Designing a minibinder against a DUF2283 domain-containing protein

The target, a DUF2283 domain-containing protein from Nitrospirota: MEKITITYDRVGNTLDVWFSTPRPCINEEIGGGTIIKKDDNGEIIDFEKLNYLKEENPESILNVHSIPLEIAVM

The starting binder, 73 residues long: GIERNLYKIYYKDLDGSYRYKYDFILRAPASYSEDEVEQAAQRYLREEGLNATVKRVRRTSNDDTSNYYVAYV

Computed backbone of the complex, before any changes:
Amino acid sequence: MEKITITYDRVGNTLDVWFSTPRPCINEEIGGGTIIKKDDNGEIIDFEKLNYLKEENPESILNVHSIPLEIAVM
Amino acid sequence: GIERNLYKIYYKDLDGSYRYKYDFILRAPASYSEDEVEQAAQRYLREEGLNATVKRVRRTSNDDTSNYYVAYV
Repeated sequence: MEKITITYDRVGNTLDVWFSTPRPCINEEIGGGTIIKKDDNGEIIDFEKLNYLKEENPESILNVHSIPLEIAVM
Repeated sequence: GIERNLYKIYYKDLDGSYRYKYDFILRAPASYSEDEVEQAAQRYLREEGLNATVKRVRRTSNDDTSNYYVAYV
């Protein structure tokens, strides 16, 4: 069974979405604080969103204990 | 012991000769400024034989089990 792994790093304020286990890849910056990791076949391994939470007070980020998520089957 | 912070290092391969590259984790003394971390990361890349430029330095809580390369300074 394949799974998507989503992590939020409070220290870095970064959200990562992994579509597969880490492997050799190229980082592609596409703007807006978005980084895509692709293998040499062009398949996406990971999607990173930098500065994911828009918080003026960094200490508010340290109090985050969950990130809402919805996955729908259509 | 010296307290250390973890930094995710993003770099660009200037030669384009490597097919595979990852960002990597650098453990650096907590006393380092971001500029000092960037310089340490650039030195590490040079010592590894890569013609590469550090593009981003960002604090992280990830450790070696979730990342491909971990280096110490």

The site spans several target strands and their adjoining loops. In the middle, the target's Glu29, Lys37 and Glu48 form salt bridges with the binder's Arg56, Asp23 and Lys8, respectively. One flank includes target Asp9, Gly12, Thr14, Leu50 and Asn51, and the other includes Trp18 and the stretch from Pro22 to Ile26. All structures and outcomes here are computed, not measured in the laboratory.

Each variant is made from the template, the best design so far, and compared with it. The starting binder is the first template.

Q: What does Tyr22Trp + Asp23Glu do?

A: It scores about level with the template, which stays. The pose shifts, and Trp22 only grazes target Cys25 and Asn27, whereas tyrosine rested on Pro24. Glu23 keeps the salt bridge to target Lys37 but drops the hydrogen bond to Asn27. Binder Tyr18 gains contact with target Pro24, Cys25 and Ile26, perhaps offsetting these losses.

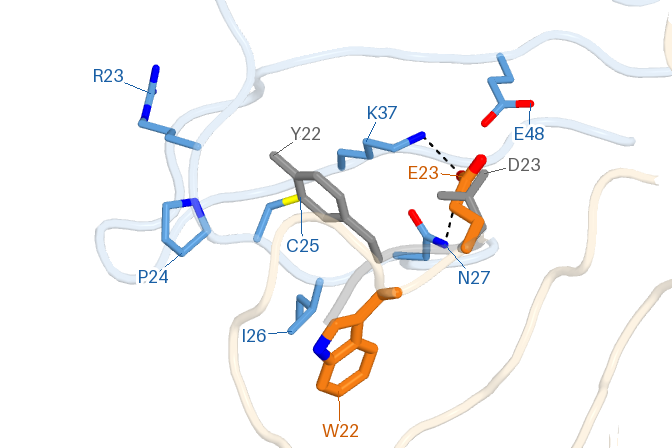
Tyr22Trp + Asp23Glu near target Pro24, Asn27 and Lys37, with old side chains gray, new ones orange and target residues blue. Each close-up shows one of several predicted models, with close polar atoms joined by dashes; the text counts only contacts that most of the models share.

Q: How does Tyr10Ser + Arg56Lys + Arg58Lys fare?

A: It scores far below the template, with no reliable pose. Serine is probably too short to replace Tyr10 against target Ile35 and Glu48. Both arginines lie against target Leu50, and Arg58 hydrogen-bonds to Asn51 and the Gly12 backbone. Lysine keeps their charge but lacks their flat, multiply hydrogen-bonding tip.

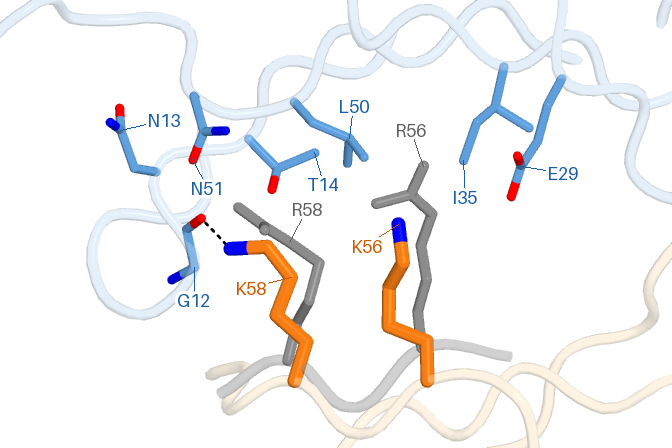
Arg56Lys and Arg58Lys beside target Gly12, Glu29, Leu50 and Asn51.

Q: What about Tyr20Ile + Lys21Gln + Tyr22Ile?

A: This variant is much less likely to bind, by the model, and its placement is uncertain. In the template, Tyr20 brushes target Cys25, Lys21 pairs with that residue backbone to backbone, and Tyr22 covers target Pro24. The branched isoleucines may distort this binder loop as well as removing its rings.

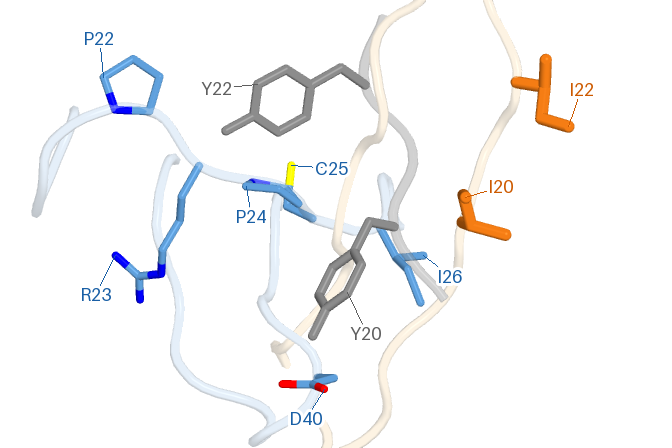
Tyr20Ile and Tyr22Ile laid onto the template's pose, near target Pro24 and Cys25.

Q: What happens with Arg58Trp alone?

A: It is predicted to boost binding and becomes the template. Trp58 keeps the hydrogen bond to the target's Gly12 backbone and the contact with Leu50. It adds a hydrogen bond to Thr14 and lies against Asn51 instead of bonding to it. A broad ring with one donor seems to suit this partly greasy, partly polar patch.

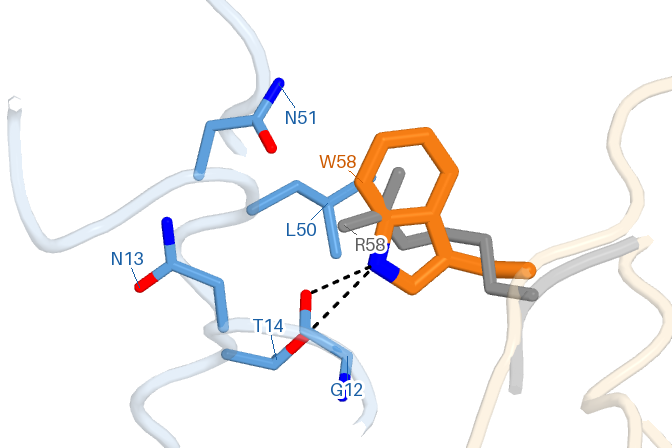
Arg58Trp among target Gly12, Thr14, Leu50 and Asn51.

Q: How does Lys8Arg + Asp23Phe + Asn67Gln compare?

A: It scores far below the template and cannot be placed reliably. Phenylalanine cannot make Asp23's salt bridge to target Lys37, and arginine may fit Lys8's pairing with target Glu48 less well. Asn67 has no steady contact to lose. The effects cannot be separated.

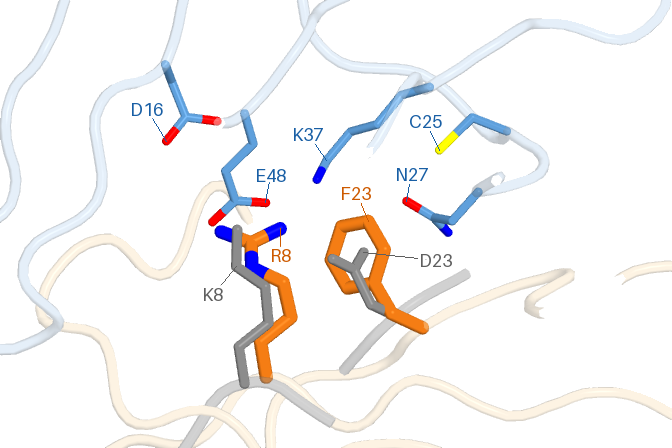
Lys8Arg and Asp23Phe near target Asn27, Lys37 and Glu48.

Q: What follows from Asp23Glu + Arg59Thr + Thr60Glu?

A: The set is predicted to diminish binding sharply, leaving no dependable pose. In the template, Asp23 pairs with target Lys37, Arg59 leans on target Val11, and Thr60 hydrogen-bonds to target Asp9. Glu60 would put one acid beside another, a plausible source of repulsion.

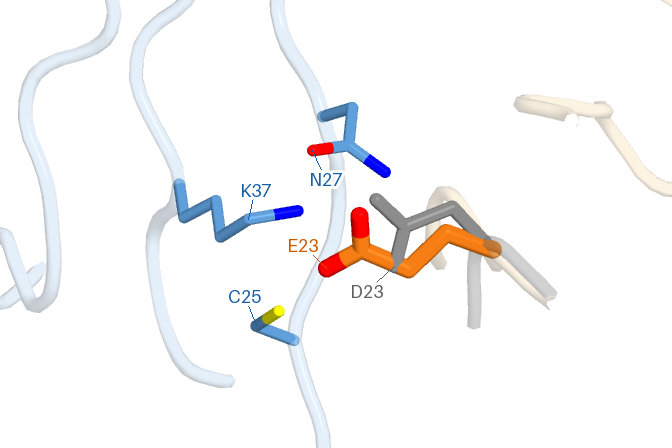
Asp23Glu laid onto the template's pose, near target Cys25, Asn27 and Lys37.

Q: And Lys21Glu + Arg59Glu + Asn67His?

A: By the model, it is far less likely to bind, and no clear pose emerges. The template uses Lys21's backbone at target Cys25 and Arg59 at target Val11, while Asn67 has no steady partner. No salt bridge is directly removed, but two charge reversals may be unwelcome against an acidic target.

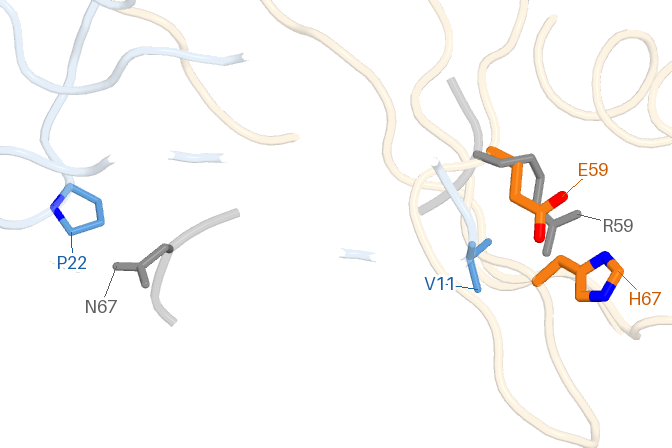
Arg59Glu and Asn67His laid onto the template's pose, with target Val11 and Pro22.

Q: What does Asp23Glu do by itself?

A: Predicted binding is essentially unchanged, and the template stays. Glu23 makes no lasting contact, so the salt bridge to target Lys37 appears dispensable here. The drop with Asp23Glu + Arg59Thr + Thr60Glu therefore probably involves the other substitutions.

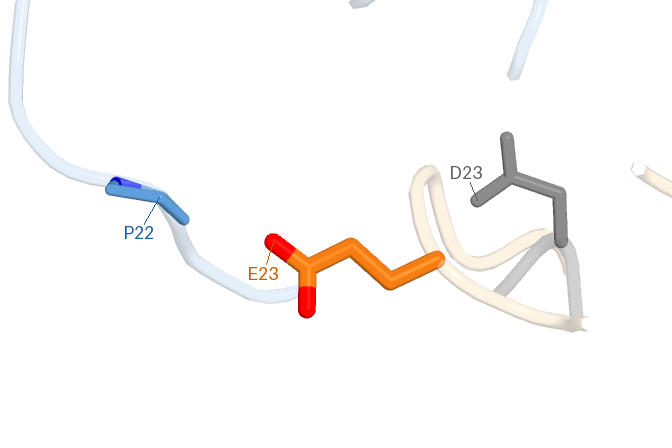
Asp23Glu with the old binder laid onto the new pose, and target Pro22.

Q: Where does Tyr20Ser + Thr60Glu + Tyr68Glu land?

A: It scores far below the template, without a trustworthy pose. Serine removes the ring that now rests on target Ile26, and glutamate again replaces the hydrogen-bond partner of target Asp9. Tyr68 has no steady contact at this stage, though a further acid could add repulsion.

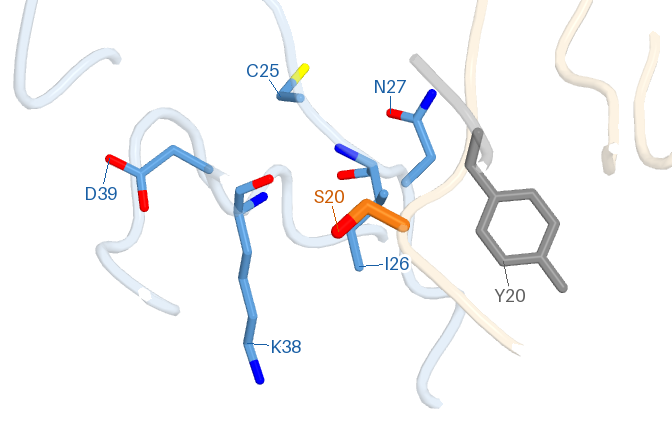
Tyr20Ser laid onto the template's pose, near target Cys25, Ile26 and Asn27.

Q: What is the effect of Lys12Tyr + Lys21Leu + Trp58Arg?

A: It is predicted to diminish binding greatly. In a shifted pose, Tyr12 gains a hydrogen bond to target Glu29, and the backbone at position 21 pairs with target Asn27 instead of Cys25. Arg58 lacks tryptophan's hydrogen bonds and forms a salt bridge to target Glu48, while binder Lys8 loses its own. The new contacts apparently fail to repay what is lost.

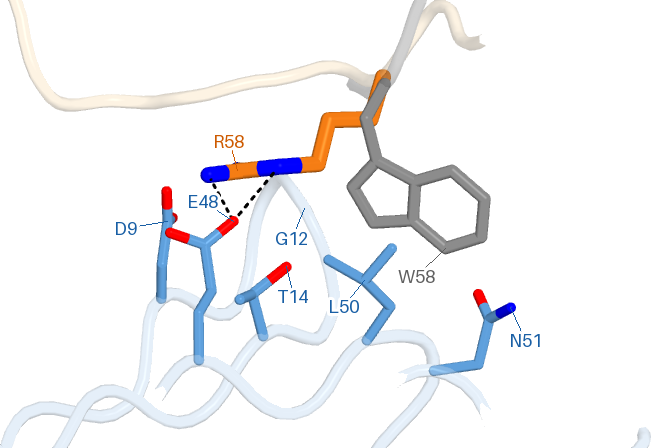
Trp58Arg near target Gly12, Thr14, Glu48 and Leu50.

Q: How does Lys21Asn + Lys55Tyr fare?

A: It scores above the template and replaces it. Lys55 hardly reaches target Glu29, whereas Tyr55 lies against it and hydrogen-bonds to it. Asn21 gives up the backbone bond to target Cys25, while binder Tyr18 settles against target Pro24, Cys25 and Asp39. The new tyrosine looks the likelier contributor, but this pair alone cannot show that.

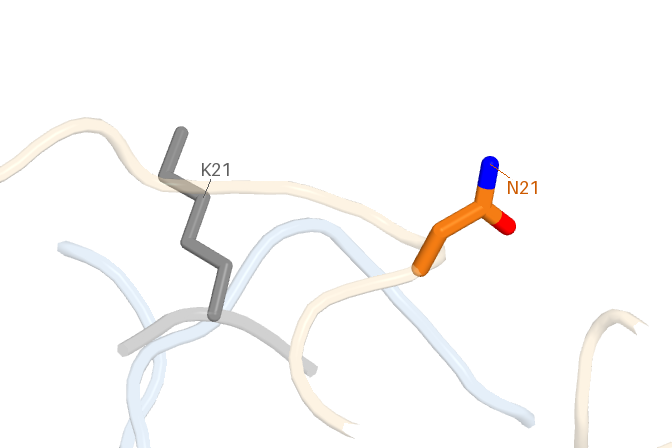
Lys21Asn with the old binder laid onto the new pose and no target residue near enough to draw.

Q: What comes of Tyr20Ser + Asp23Ile?

A: The variant is less likely to bind, by the model. Tyr20 now lies along target Pro22, Arg23 and Pro24, while serine only skims Cys25. Ile23 still touches target Asn27 and Lys37, but without aspartate's hydrogen bond and salt bridge. Since that bridge seemed dispensable earlier, the missing ring may matter more.

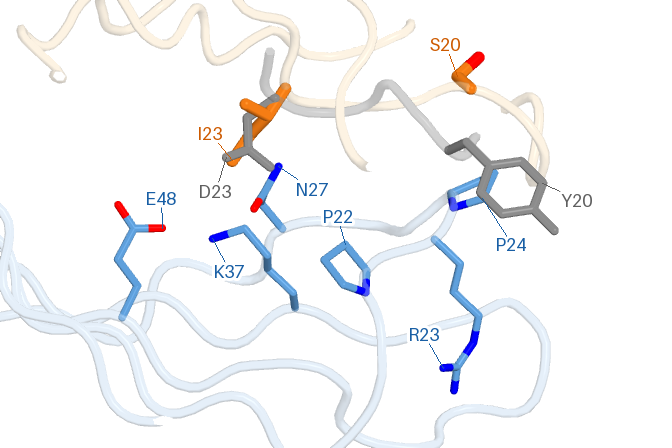
Tyr20Ser + Asp23Ile near target Pro22, Pro24, Asn27 and Lys37.

Q: What about Tyr7Trp + Asn67Tyr + Tyr72Asp?

A: Together they are predicted to boost binding, and all three enter the template. Asn67 by now touches target Trp18 and Pro22. Tyr67 keeps both contacts and extends to target Thr5, adding a hydrogen bond. Aromatic rings generally sit well against tryptophan and proline, which may explain the gain. Binder positions 7 and 72 make no steady contact before or after, but could act indirectly.

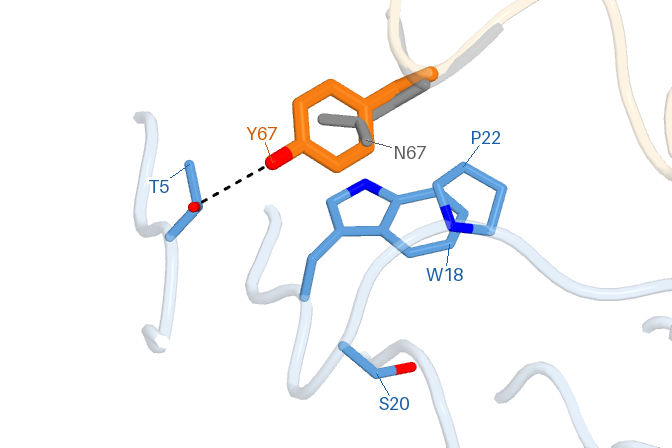
Asn67Tyr beside target Thr5, Trp18, Ser20 and Pro22.

Q: How does Arg19Gly + Trp58Arg + Tyr67Asn compare?

A: It scores far below the template. The pose moves, Gly19 lacks arginine's backbone bond to target Cys25, and Asn67 holds none of tyrosine's contacts. Arg58 retains target Thr14 and Leu50 but loses Gly12 and Asn51. Loosening both flanks at once probably accounts for the large drop.

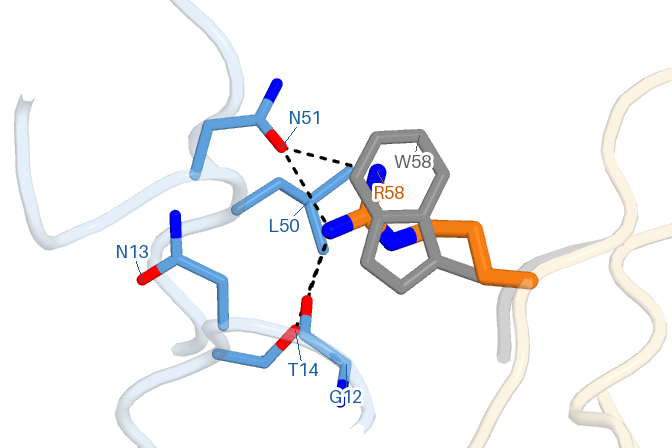
Trp58Arg beside target Gly12, Thr14, Leu50 and Asn51.

Q: What does Tyr18Pro + Tyr67Asn do?

A: The pair is predicted to diminish binding severely. Binder Tyr18 spans target Pro24, Cys25, Ile26, Asp39 and Asp40, and proline holds none of them. Asn67 keeps only target Pro22, giving up Thr5 and Trp18. The loss of either ring could contribute.

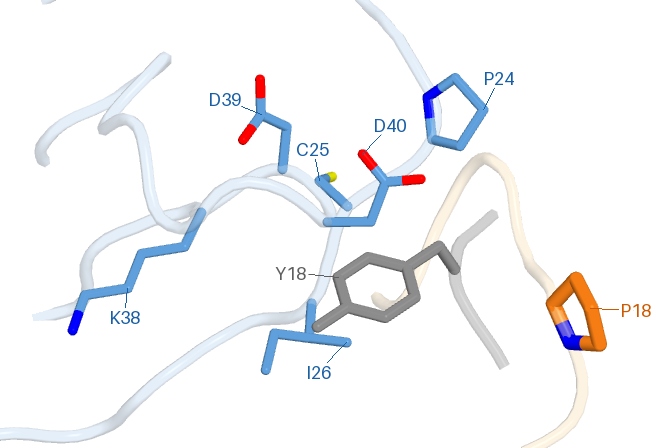
Tyr18Pro near target Pro24, Cys25, Ile26, Asp39 and Asp40.

Q: What happens with Gly16Tyr?

A: It scores on a par with the template and is not kept. Glycine grazes target Ile26, and tyrosine finds no lasting partner. Binder Tyr18 leaves target Pro24 and Cys25, while binder Tyr20 and Asn21 engage target Ile26 and Asn27, respectively. This loop seems to have alternative arrangements of similar worth.

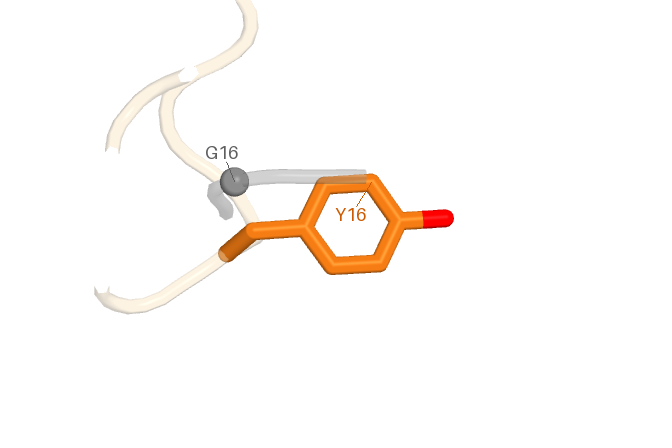
Gly16Tyr with the old binder laid onto the new pose and no target residue within drawing range.

Q: And Tyr55Lys alone?

A: By the model, it is much less likely to bind. Lysine loses both the hydrogen bond and the close contact with target Glu29, and binder Tyr67 loses its bond to target Thr5. This isolates the value of Tyr55 in this template, and suggests that fit matters more here than opposite charge.

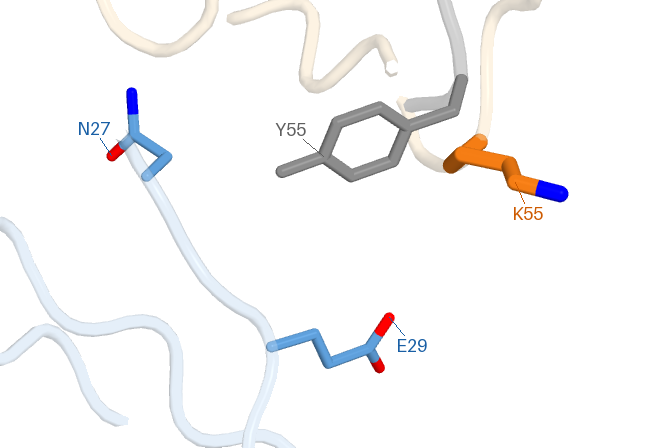
Tyr55Lys near target Asn27 and Glu29.

Q: Where does Ser17Asp + Tyr18Pro + Trp58Arg land?

A: It scores below the template. Asp17 and Pro18 make no steady contact, giving up serine's light touch on target Cys25 and Ile26 and tyrosine's broad one. Arg58 hydrogen-bonds to target Gly12, Thr14 and Asn51 but lies snugly against Leu50 alone. The drop is milder than with Tyr18Pro + Tyr67Asn, possibly because Tyr67 remains.

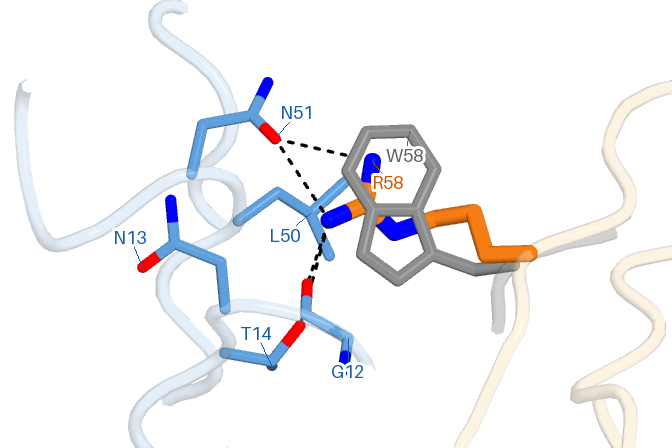
Trp58Arg among target Gly12, Thr14, Leu50 and Asn51.

The best design overall carries Tyr7Trp + Lys21Asn + Lys55Tyr + Arg58Trp + Asn67Tyr + Tyr72Asp. It scores far above the starting binder, and its interface is predicted with confidence.

Its sequence: GIERNLWKIYYKDLDGSYRYNYDFILRAPASYSEDEVEQAAQRYLREEGLNATVYRVWRTSNDDTSYYYVADV

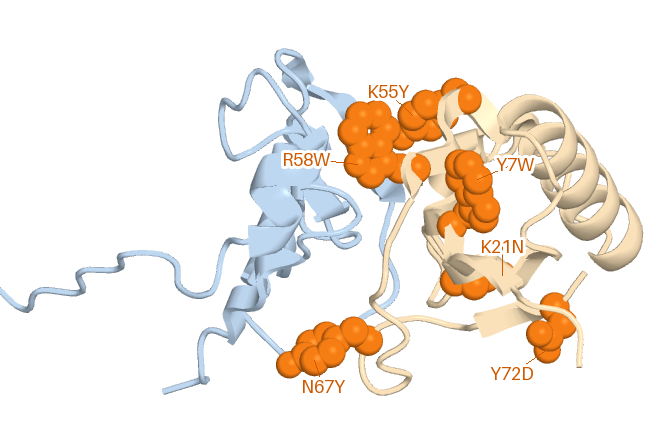
The final complex, with the target pale blue, the binder pale orange and side chains that differ from the start as orange spheres.

Against this target, the predictions favor aromatic side chains that also hydrogen-bond: Trp58 at target Gly12, Thr14, Leu50 and Asn51, Tyr55 at target Glu29, and Tyr67 at target Thr5, Trp18 and Pro22. Single substitutions support the first two, while the third rests on combined changes. Tyrosines at binder positions 18, 20 and 22 also appear useful around the target's Pro22 to Ile26 stretch, though their contacts vary and position 22 accepts tryptophan in one variant.

The favored design keeps polar partners for the target's acids: Lys8 and Tyr10 for Glu48, Arg56 for Glu29, Thr60 and Ser61 for Asp9, and Tyr68 for Asp16. Binder position 23 tolerates either aspartate or glutamate. The predictions argue against returning to lysine at 55 or arginine at 58. With less certainty, because the substitutions come in groups, they also favor avoiding hydrophobic residues at 23, non-aromatic replacements for the interface tyrosines, and new acids at 21, 59 or 60.